# Mutating a nanobody against a bacterial LysR-family protein

The nanobody studied here covers a helical surface of a bacterial LysR substrate-binding domain-containing protein, where hydrophobic side chains lie among polar and charged ones. All structures and binding outcomes below are computed, not measured.

Target: MIKAEFGMIDEIDPKKDYSAYEPQNYHCIAIDDDLYLNAWWPKLLLMQTYFHSLDHPSQALARHGVTLIPPRSLPAFQEIVLSDRRINQDDQLVDLALKIQAAIDNQKFMIHYGV

Starting nanobody: QVQLVEYGGGSVQAGGYLRLSCVASGSISSFYRVGWYRQAPGKERELVASIRNDGSIYYADSVKGRFTISRDNAKNTVYLQMNSLKPEDTAVYYCAALSIGGTIKRYWGQGTQVTVSS

Predicted starting complex, target first:
Amino acid sequence: MIKAEFGMIDEIDPKKDYSAYEPQNYHCIAIDDDLYLNAWWPKLLLMQTYFHSLDHPSQALARHGVTLIPPRSLPAFQEIVLSDRRINQDDQLVDLALKIQAAIDNQKFMIHYGV
Amino acid sequence: QVQLVEYGGGSVQAGGYLRLSCVASGSISSFYRVGWYRQAPGKERELVASIRNDGSIYYADSVKGRFTISRDNAKNTVYLQMNSLKPEDTAVYYCAALSIGGTIKRYWGQGTQVTVSS
């Protein structure tokens, strides 16, 4: 099973390139990419994000590399996760929804590591 | 703050039945998802059954056909009817609820022991 990883950035640095692989710094959790993120793709395309740094606006979640998810996009991401009926049987989705909520509540960026 | 309390645990002989209740106290929002979990000694906690606010239901293969989950929204209560109990069903049973209507939070009950003797 191929895993994507999601974490939270305590304090976003607008000058930093986040492309280095350091998931331990952001308390990341793992989500099955091929089961969930592929299915969410049409909705993810509507989310504004950044690729590697705040200098590179993007959308959706990069399949490879690092995506930064700004607080303003987290409500849309939360709705995608909560709308997936498989949350009823898969605690990966419950854990992701809880992490998204923590980031919303604290006005934090989330970080995503693609495959 | 929401608290969950499980009721209905106890000891029963194999082939017997029990009905568990998960009651929320002080709740001001509906639950998005409520799940029953169990954990036997030395094993990982496993999801047994769950119900979403849209009514969709999930059962683990090990309990399908024997256990029934149901919800009474007026009472903020979720039930687990456990029929044809086996010694392998012996565990501490926990309910967990994912709230909606504001910030998303998960609440756990304290657990109730179910013991099935052969």
């Amino acid at each position: 099973m191929i895993k994507a990883e999601f974490g939270m950035i305590d304090e976003i640095d607008p000058k930093k390139d986040y492309s280095a692989y350091e998931p331990q710094n952001y308390h990341c959790i793992a989500i099955d990419d091929d089961l969930y993120l592929n299915a969410w793709w049409p909705k993810l395309l509507l989310m504004q994000t950044y690729f590697h740094s705040l200098d590179h606006p993007s959308q959706a979640l990069a399949r490879h590399g690092v995506t930064l998810i700004p607080p303003r996009s987290l409500p849309a991401f939360q709705e995608i996760v909560l709308s997936d009926r498989r949350i009823n049987q898969d605690d990966q989705l419950v854990d992701l929804a809880l992490k998204i909520q923590a980031a919303i509540d604290n006005q934090k960026f989330m970080i995503h590591y693609g495959v | 703050q929401v608290q969950l309390v499980e009721y209905g645990g106890g000891s029963v002989q194999a082939g017997g039945y029990l009905r568990l209740s998960c009651v929320a106290s002080g709740s001001i929002s509906s639950f998005y998802r409520v799940g029953w979990y169990r954990q036997a000694p030395g094993k990982e906690r496993e999801l047994v059954a769950s119900i979403r606010n849209d009514g969709s239901i999930y059962y683990a293969d090990s309990v399908k056909g024997r256990f029934t989950i149901s919800r009474d929204n007026a009472k903020n209560t979720v039930y687990l009817q456990m029929n044809s109990l086996k010694p392998e069903d012996t565990a501490v049973y926990y309910c967990a609820a994912l709230s909606i209507g504001g910030t998303i939070k998960r609440y756990w009950g304290q657990g109730t022991q179910v013991t099935v003797s052969s």

Numbering runs sequentially along each chain, without an antibody scheme. Every mutation is in the binder, and each mutant is compared with the parent, the best design so far.

## S56R and T103H

Problem: The backbone of S56 (CDR2) hydrogen-bonds to target N88, and T103 (CDR3) bonds to target Q101 and D105. Would the S56R/T103H mutant beat the parent?

Solution: Probably not; it is predicted to fall far short. No reliable complex emerges. Either larger side chain might crowd these polar contacts.

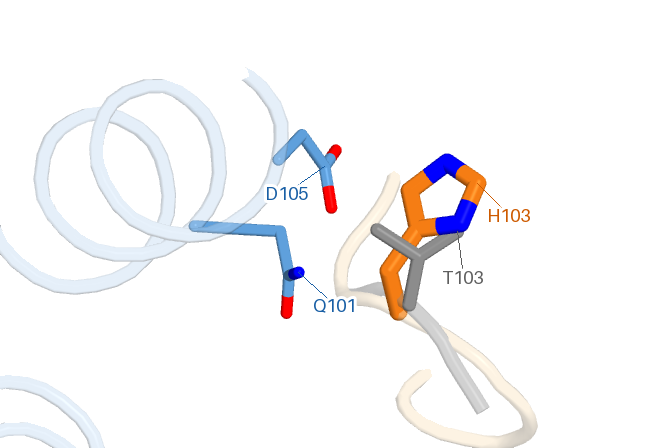
T103H, with the old side chain gray, the new one orange, and target Q101 and D105 blue. Each close-up shows one of several predicted models, with close polar atoms joined by dashes; the description keeps to bonds found in a majority of the models.

## D54F

Problem: D54 (CDR2) forms a salt bridge with target R85. How does D54F alter the interaction?

Solution: Predicted binding is greatly diminished, and the binder's placement becomes uncertain. Phenylalanine cannot pair with arginine's charge as aspartate does, a likely cause.

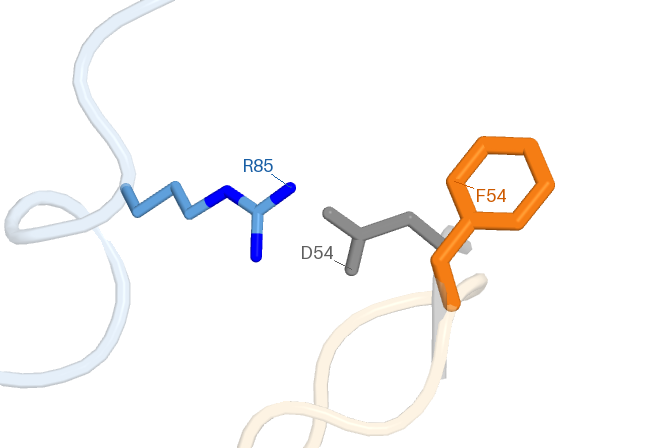
D54F beside target R85.

## L98F

Problem: Binder L98 (CDR3) rests against target V94 and the target's own L98. True or false: L98F changes binding very little.

Solution: False; predicted binding deteriorates sharply, with no dependable docking. The rigid ring may fit this hydrophobic patch poorly.

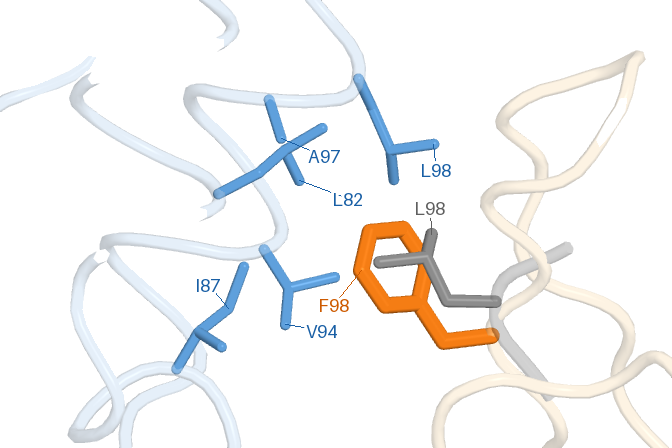
L98F among target L82, I87, V94, A97 and L98.

## Y58H and I104Y

Problem: Y58 (CDR2) lies against target N88 and Q89. I104 (CDR3) touches target L82 and Q101, bonding to Q101 through its backbone. Would Y58H/I104Y outdo the parent?

Solution: Probably not; it is expected to do far worse. The complex is too uncertain to show which mutation is responsible.

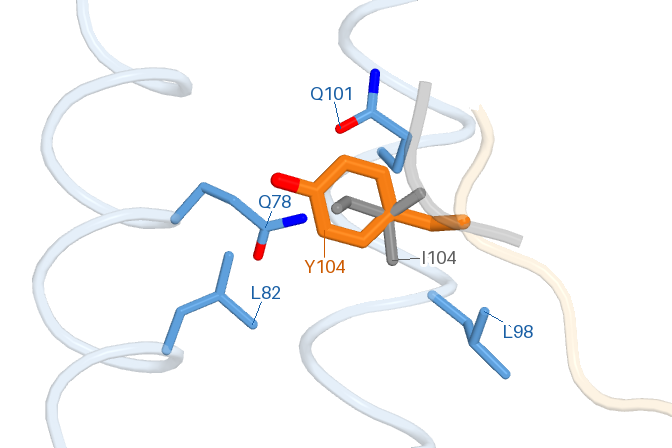
I104Y near target Q78, L82, L98 and Q101.

## S56N and I104V

Problem: S56 and I104 make backbone hydrogen bonds to target N88 and Q101, respectively. What does S56N/I104V do to the interaction?

Solution: The modelled interaction is enhanced, and this mutant becomes the parent. Both bonds survive, and N56 adds a second to N88. V104 touches target Q78, A97 and Q101, while binder I100 reaches target L82 and the two L98 residues part. The extra bond or the repacking could explain the gain.

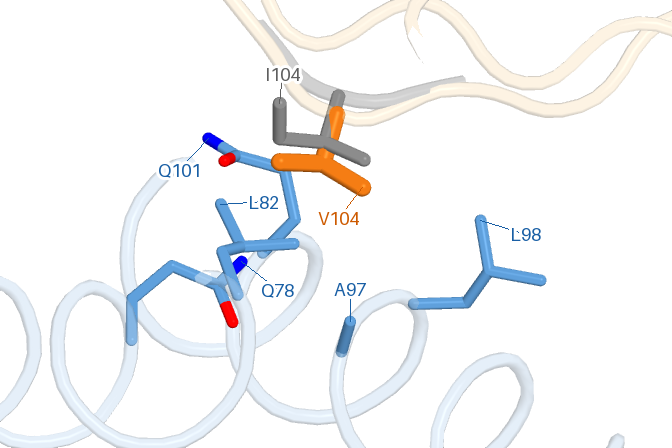
I104V with target Q78, L82, A97, L98 and Q101.

## D54W and L98V

Problem: D54 pairs with target R85, and binder L98 now touches only target V94. True or false: D54W/L98V makes little difference.

Solution: False; computed binding drops steeply. W54 lies against target N88 and Q89, V98 touches target L98 instead of V94, and N56 loses its added bond. Losing the salt bridge plausibly contributes, though neither mutation is isolated.

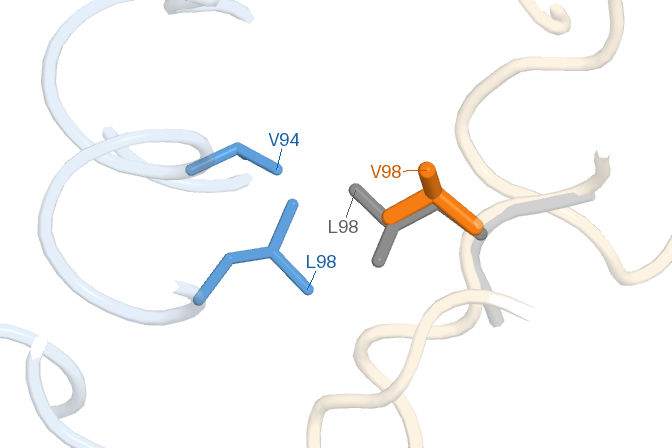
L98V near target V94 and L98, with the old binder laid onto the new pose.

## Y32F

Problem: Y32 (CDR1) touches target I87 and hydrogen-bonds to the backbone of target L82. Would Y32F bind better than the parent?

Solution: Most likely, yes, by prediction, and it becomes the parent. F32 gives up the bond but keeps I87. In these hydrophobic surroundings, burying a hydroxyl may cost more than its bond repays.

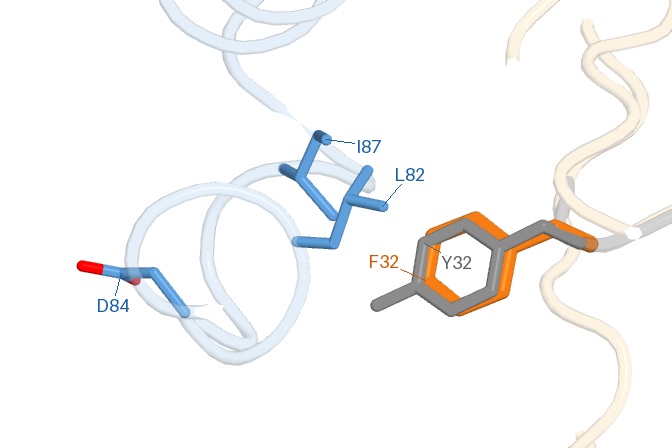
Y32F beside target L82, D84 and I87.

## V104L

Problem: In this parent, V104 touches target L82, A97 and Q101. How does V104L affect the interaction?

Solution: Predicted binding is essentially unaltered, so valine stays. L104 also reaches target L98, but binder I100 leaves target L82 and binder R52 loses a bond to target R85. Gains and losses appear to cancel.

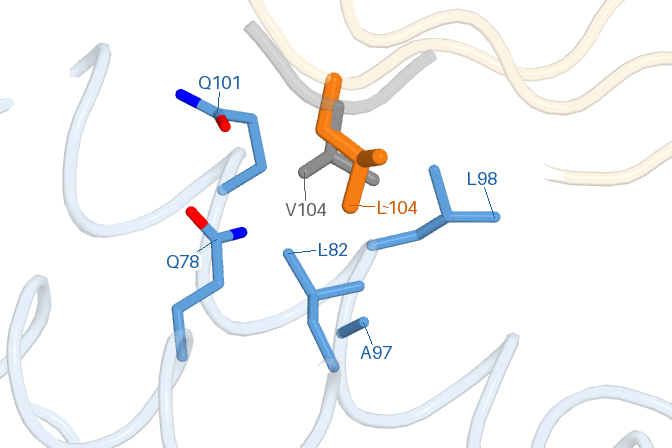
V104L among target Q78, L82, A97, L98 and Q101.

## Y58W and L98K

Problem: Y58 contacts target Q89, and binder L98 contacts target V94. True or false: Y58W/L98K hardly affects binding.

Solution: False; predicted binding is far poorer, with no trustworthy complex. A charge in the hydrophobic patch is a plausible cause, but tryptophan may contribute.

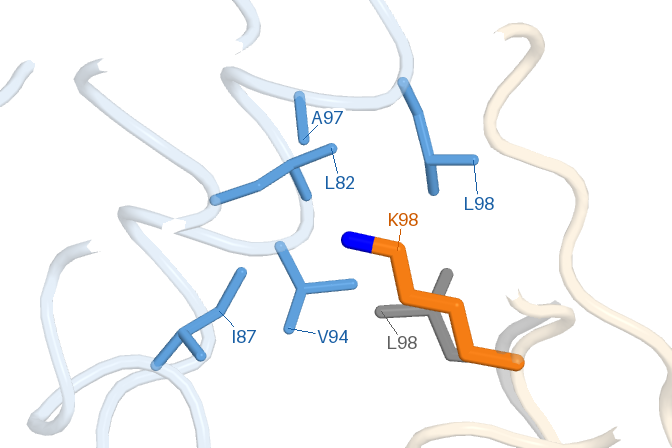
L98K near target L82, I87, V94, A97 and L98, with the mutant laid onto the earlier design's pose.

## Y58N

Problem: The Y58 ring leans on target Q89. Would Y58N surpass the parent?

Solution: Probably not; it is predicted to trail badly. N58 still touches Q89, so the contacts alone do not explain this. The ring's broad face may matter.

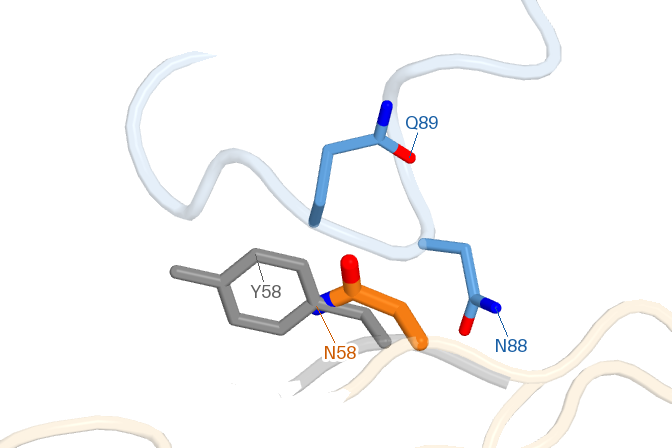
Y58N beside target N88 and Q89.

## S50E

Problem: S50 (CDR2) hydrogen-bonds to both the backbone and side chain of target N88. How does S50E change the interaction?

Solution: The modelled interaction is much diminished. E50 finds no steady partner and the binder shifts. Binder R33 gains a salt bridge to target D95 but loses its bonds to target I87 and N88. Glutamate is probably too large here.

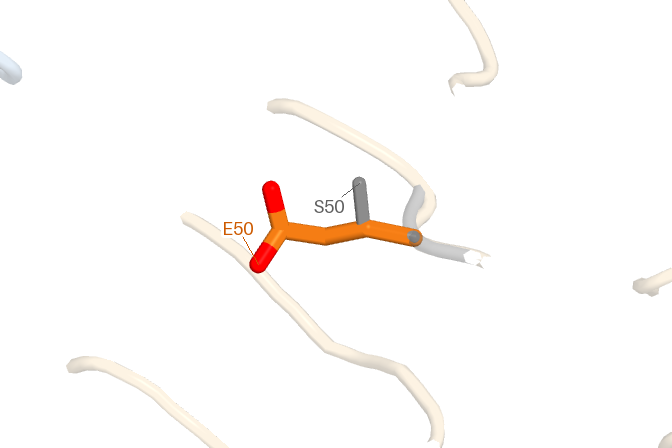
S50E, with the old binder laid onto the new pose and no target residue close enough to draw.

## Y58W and V104P

Problem: Y58 touches target Q89, while V104 touches target L82 and A97 and bonds to Q101 through its backbone. True or false: Y58W/V104P leaves binding much the same.

Solution: False; predicted binding deteriorates. W58 keeps Q89, but P104 touches only Q101 and, lacking a backbone NH, cannot donate a hydrogen bond. Binder S50 also loses a bond to target N88. Either mutation could be responsible.

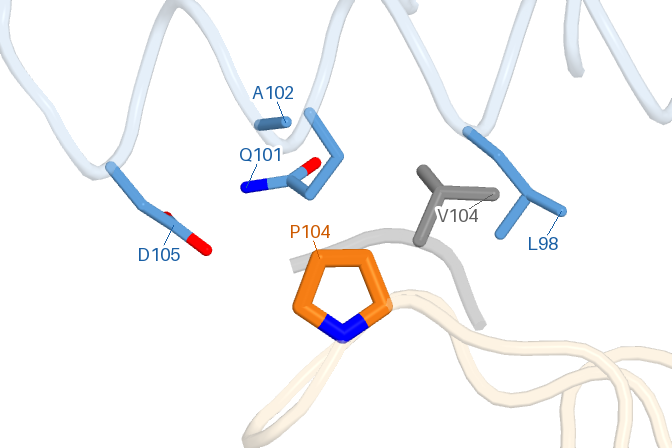
V104P near target L98, Q101, A102 and D105, with the old binder laid onto the new pose.

## S50F

Problem: S50 holds target N88 through two hydrogen bonds. Would S50F improve on the parent?

Solution: Probably not; it is expected to be far weaker, and no credible arrangement appears. Like glutamate, phenylalanine seems too big to replace serine's close bonding.

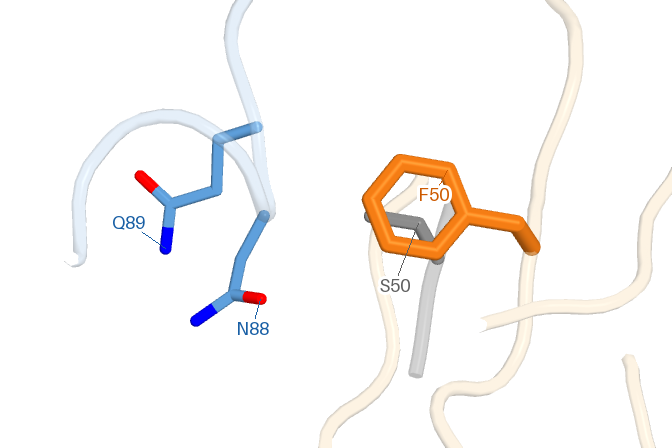
S50F beside target N88 and Q89.

## R52L

Problem: R52 (CDR2) touches target R85 and N88 and hydrogen-bonds to the R85 backbone. What effect does R52L have?

Solution: Predicted binding is enhanced, making this the parent. L52 contacts target R85, I87 and N88. Binder F32 gains target L82, and S50 adds a backbone bond to N88. Replacing a positive charge beside R85 with a hydrophobic group probably outweighs the lost bond.

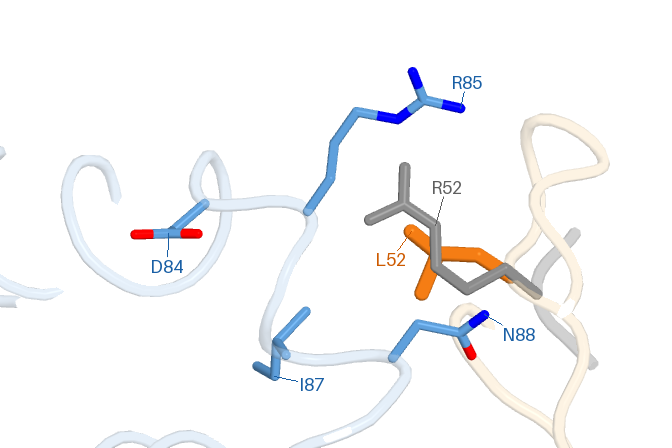
R52L among target D84, R85, I87 and N88.

## Y58F

Problem: Y58 still rests on target Q89. True or false: Y58F changes binding very little.

Solution: True, in the prediction, and tyrosine stays. F58 keeps the Q89 contact, suggesting that the hydroxyl is dispensable.

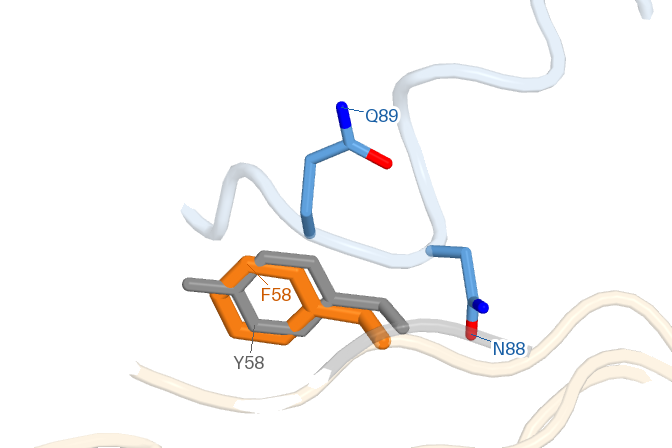
Y58F beside target N88 and Q89.

## Y58L

Problem: Y58 presents an aromatic face to target Q89. Would Y58L beat the parent?

Solution: Probably not; predicted binding is far worse. L58 touches Q89, but S50 loses its added backbone bond to target N88. Hydrophobicity alone seems unable to replace the flat ring.

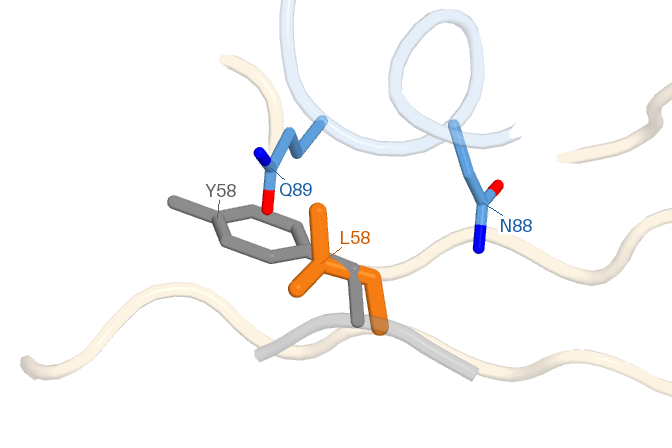
Y58L beside target N88 and Q89.

## L98W

Problem: In this parent, binder L98 touches target V94 and L98. How does L98W alter the interaction?

Solution: Computed binding is greatly diminished. W98 keeps only V94, and binder V104 loses target A97. As with phenylalanine, a bulky ring probably disturbs the fit.

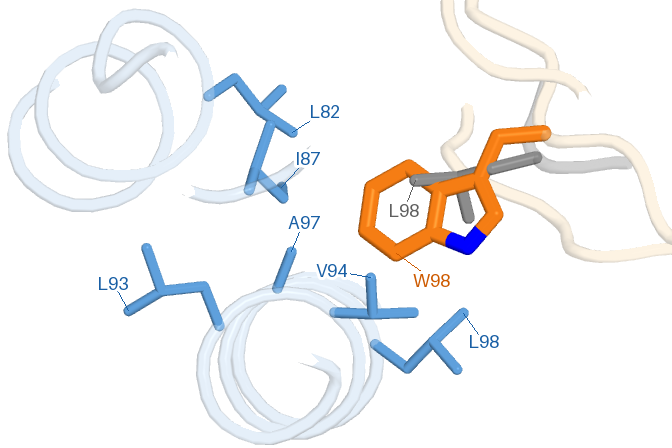
L98W among target L82, I87, L93, V94, A97 and L98.

## The resulting design

The best design carries Y32F, R52L, S56N and I104V, and is predicted to bind far better than the start, with a confidently modelled interface.

Final nanobody: QVQLVEYGGGSVQAGGYLRLSCVASGSISSFFRVGWYRQAPGKERELVASILNDGNIYYADSVKGRFTISRDNAKNTVYLQMNSLKPEDTAVYYCAALSIGGTVKRYWGQGTQVTVSS

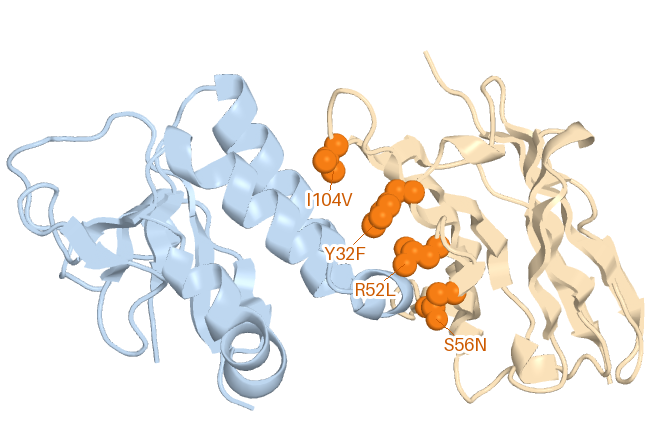
The whole final complex, with the target pale blue, the binder pale orange, and side chains that differ from the start as orange spheres.

## What this target wants

Around target N88, the predictions favor small polar partners: serine at binder position 50 and asparagine at 56, the latter tested only alongside I104V. Near target R85 they favor aspartate at 54 and leucine over arginine at 52. Target Q89 suits tyrosine or phenylalanine at 58.

Along the hydrophobic patch, they favor phenylalanine at 32 against target L82 and I87, leucine at 98 against target V94 and L98, and valine or leucine at 104 by target A97 and Q101. Binder R33 and R106 form salt bridges with target D91 and D95, and framework Y37 bonds to D91, though these positions are never varied.

The predictions argue against large side chains at 50, aromatic rings at 54 or 98, and replacing the ring at 58 with asparagine or leucine.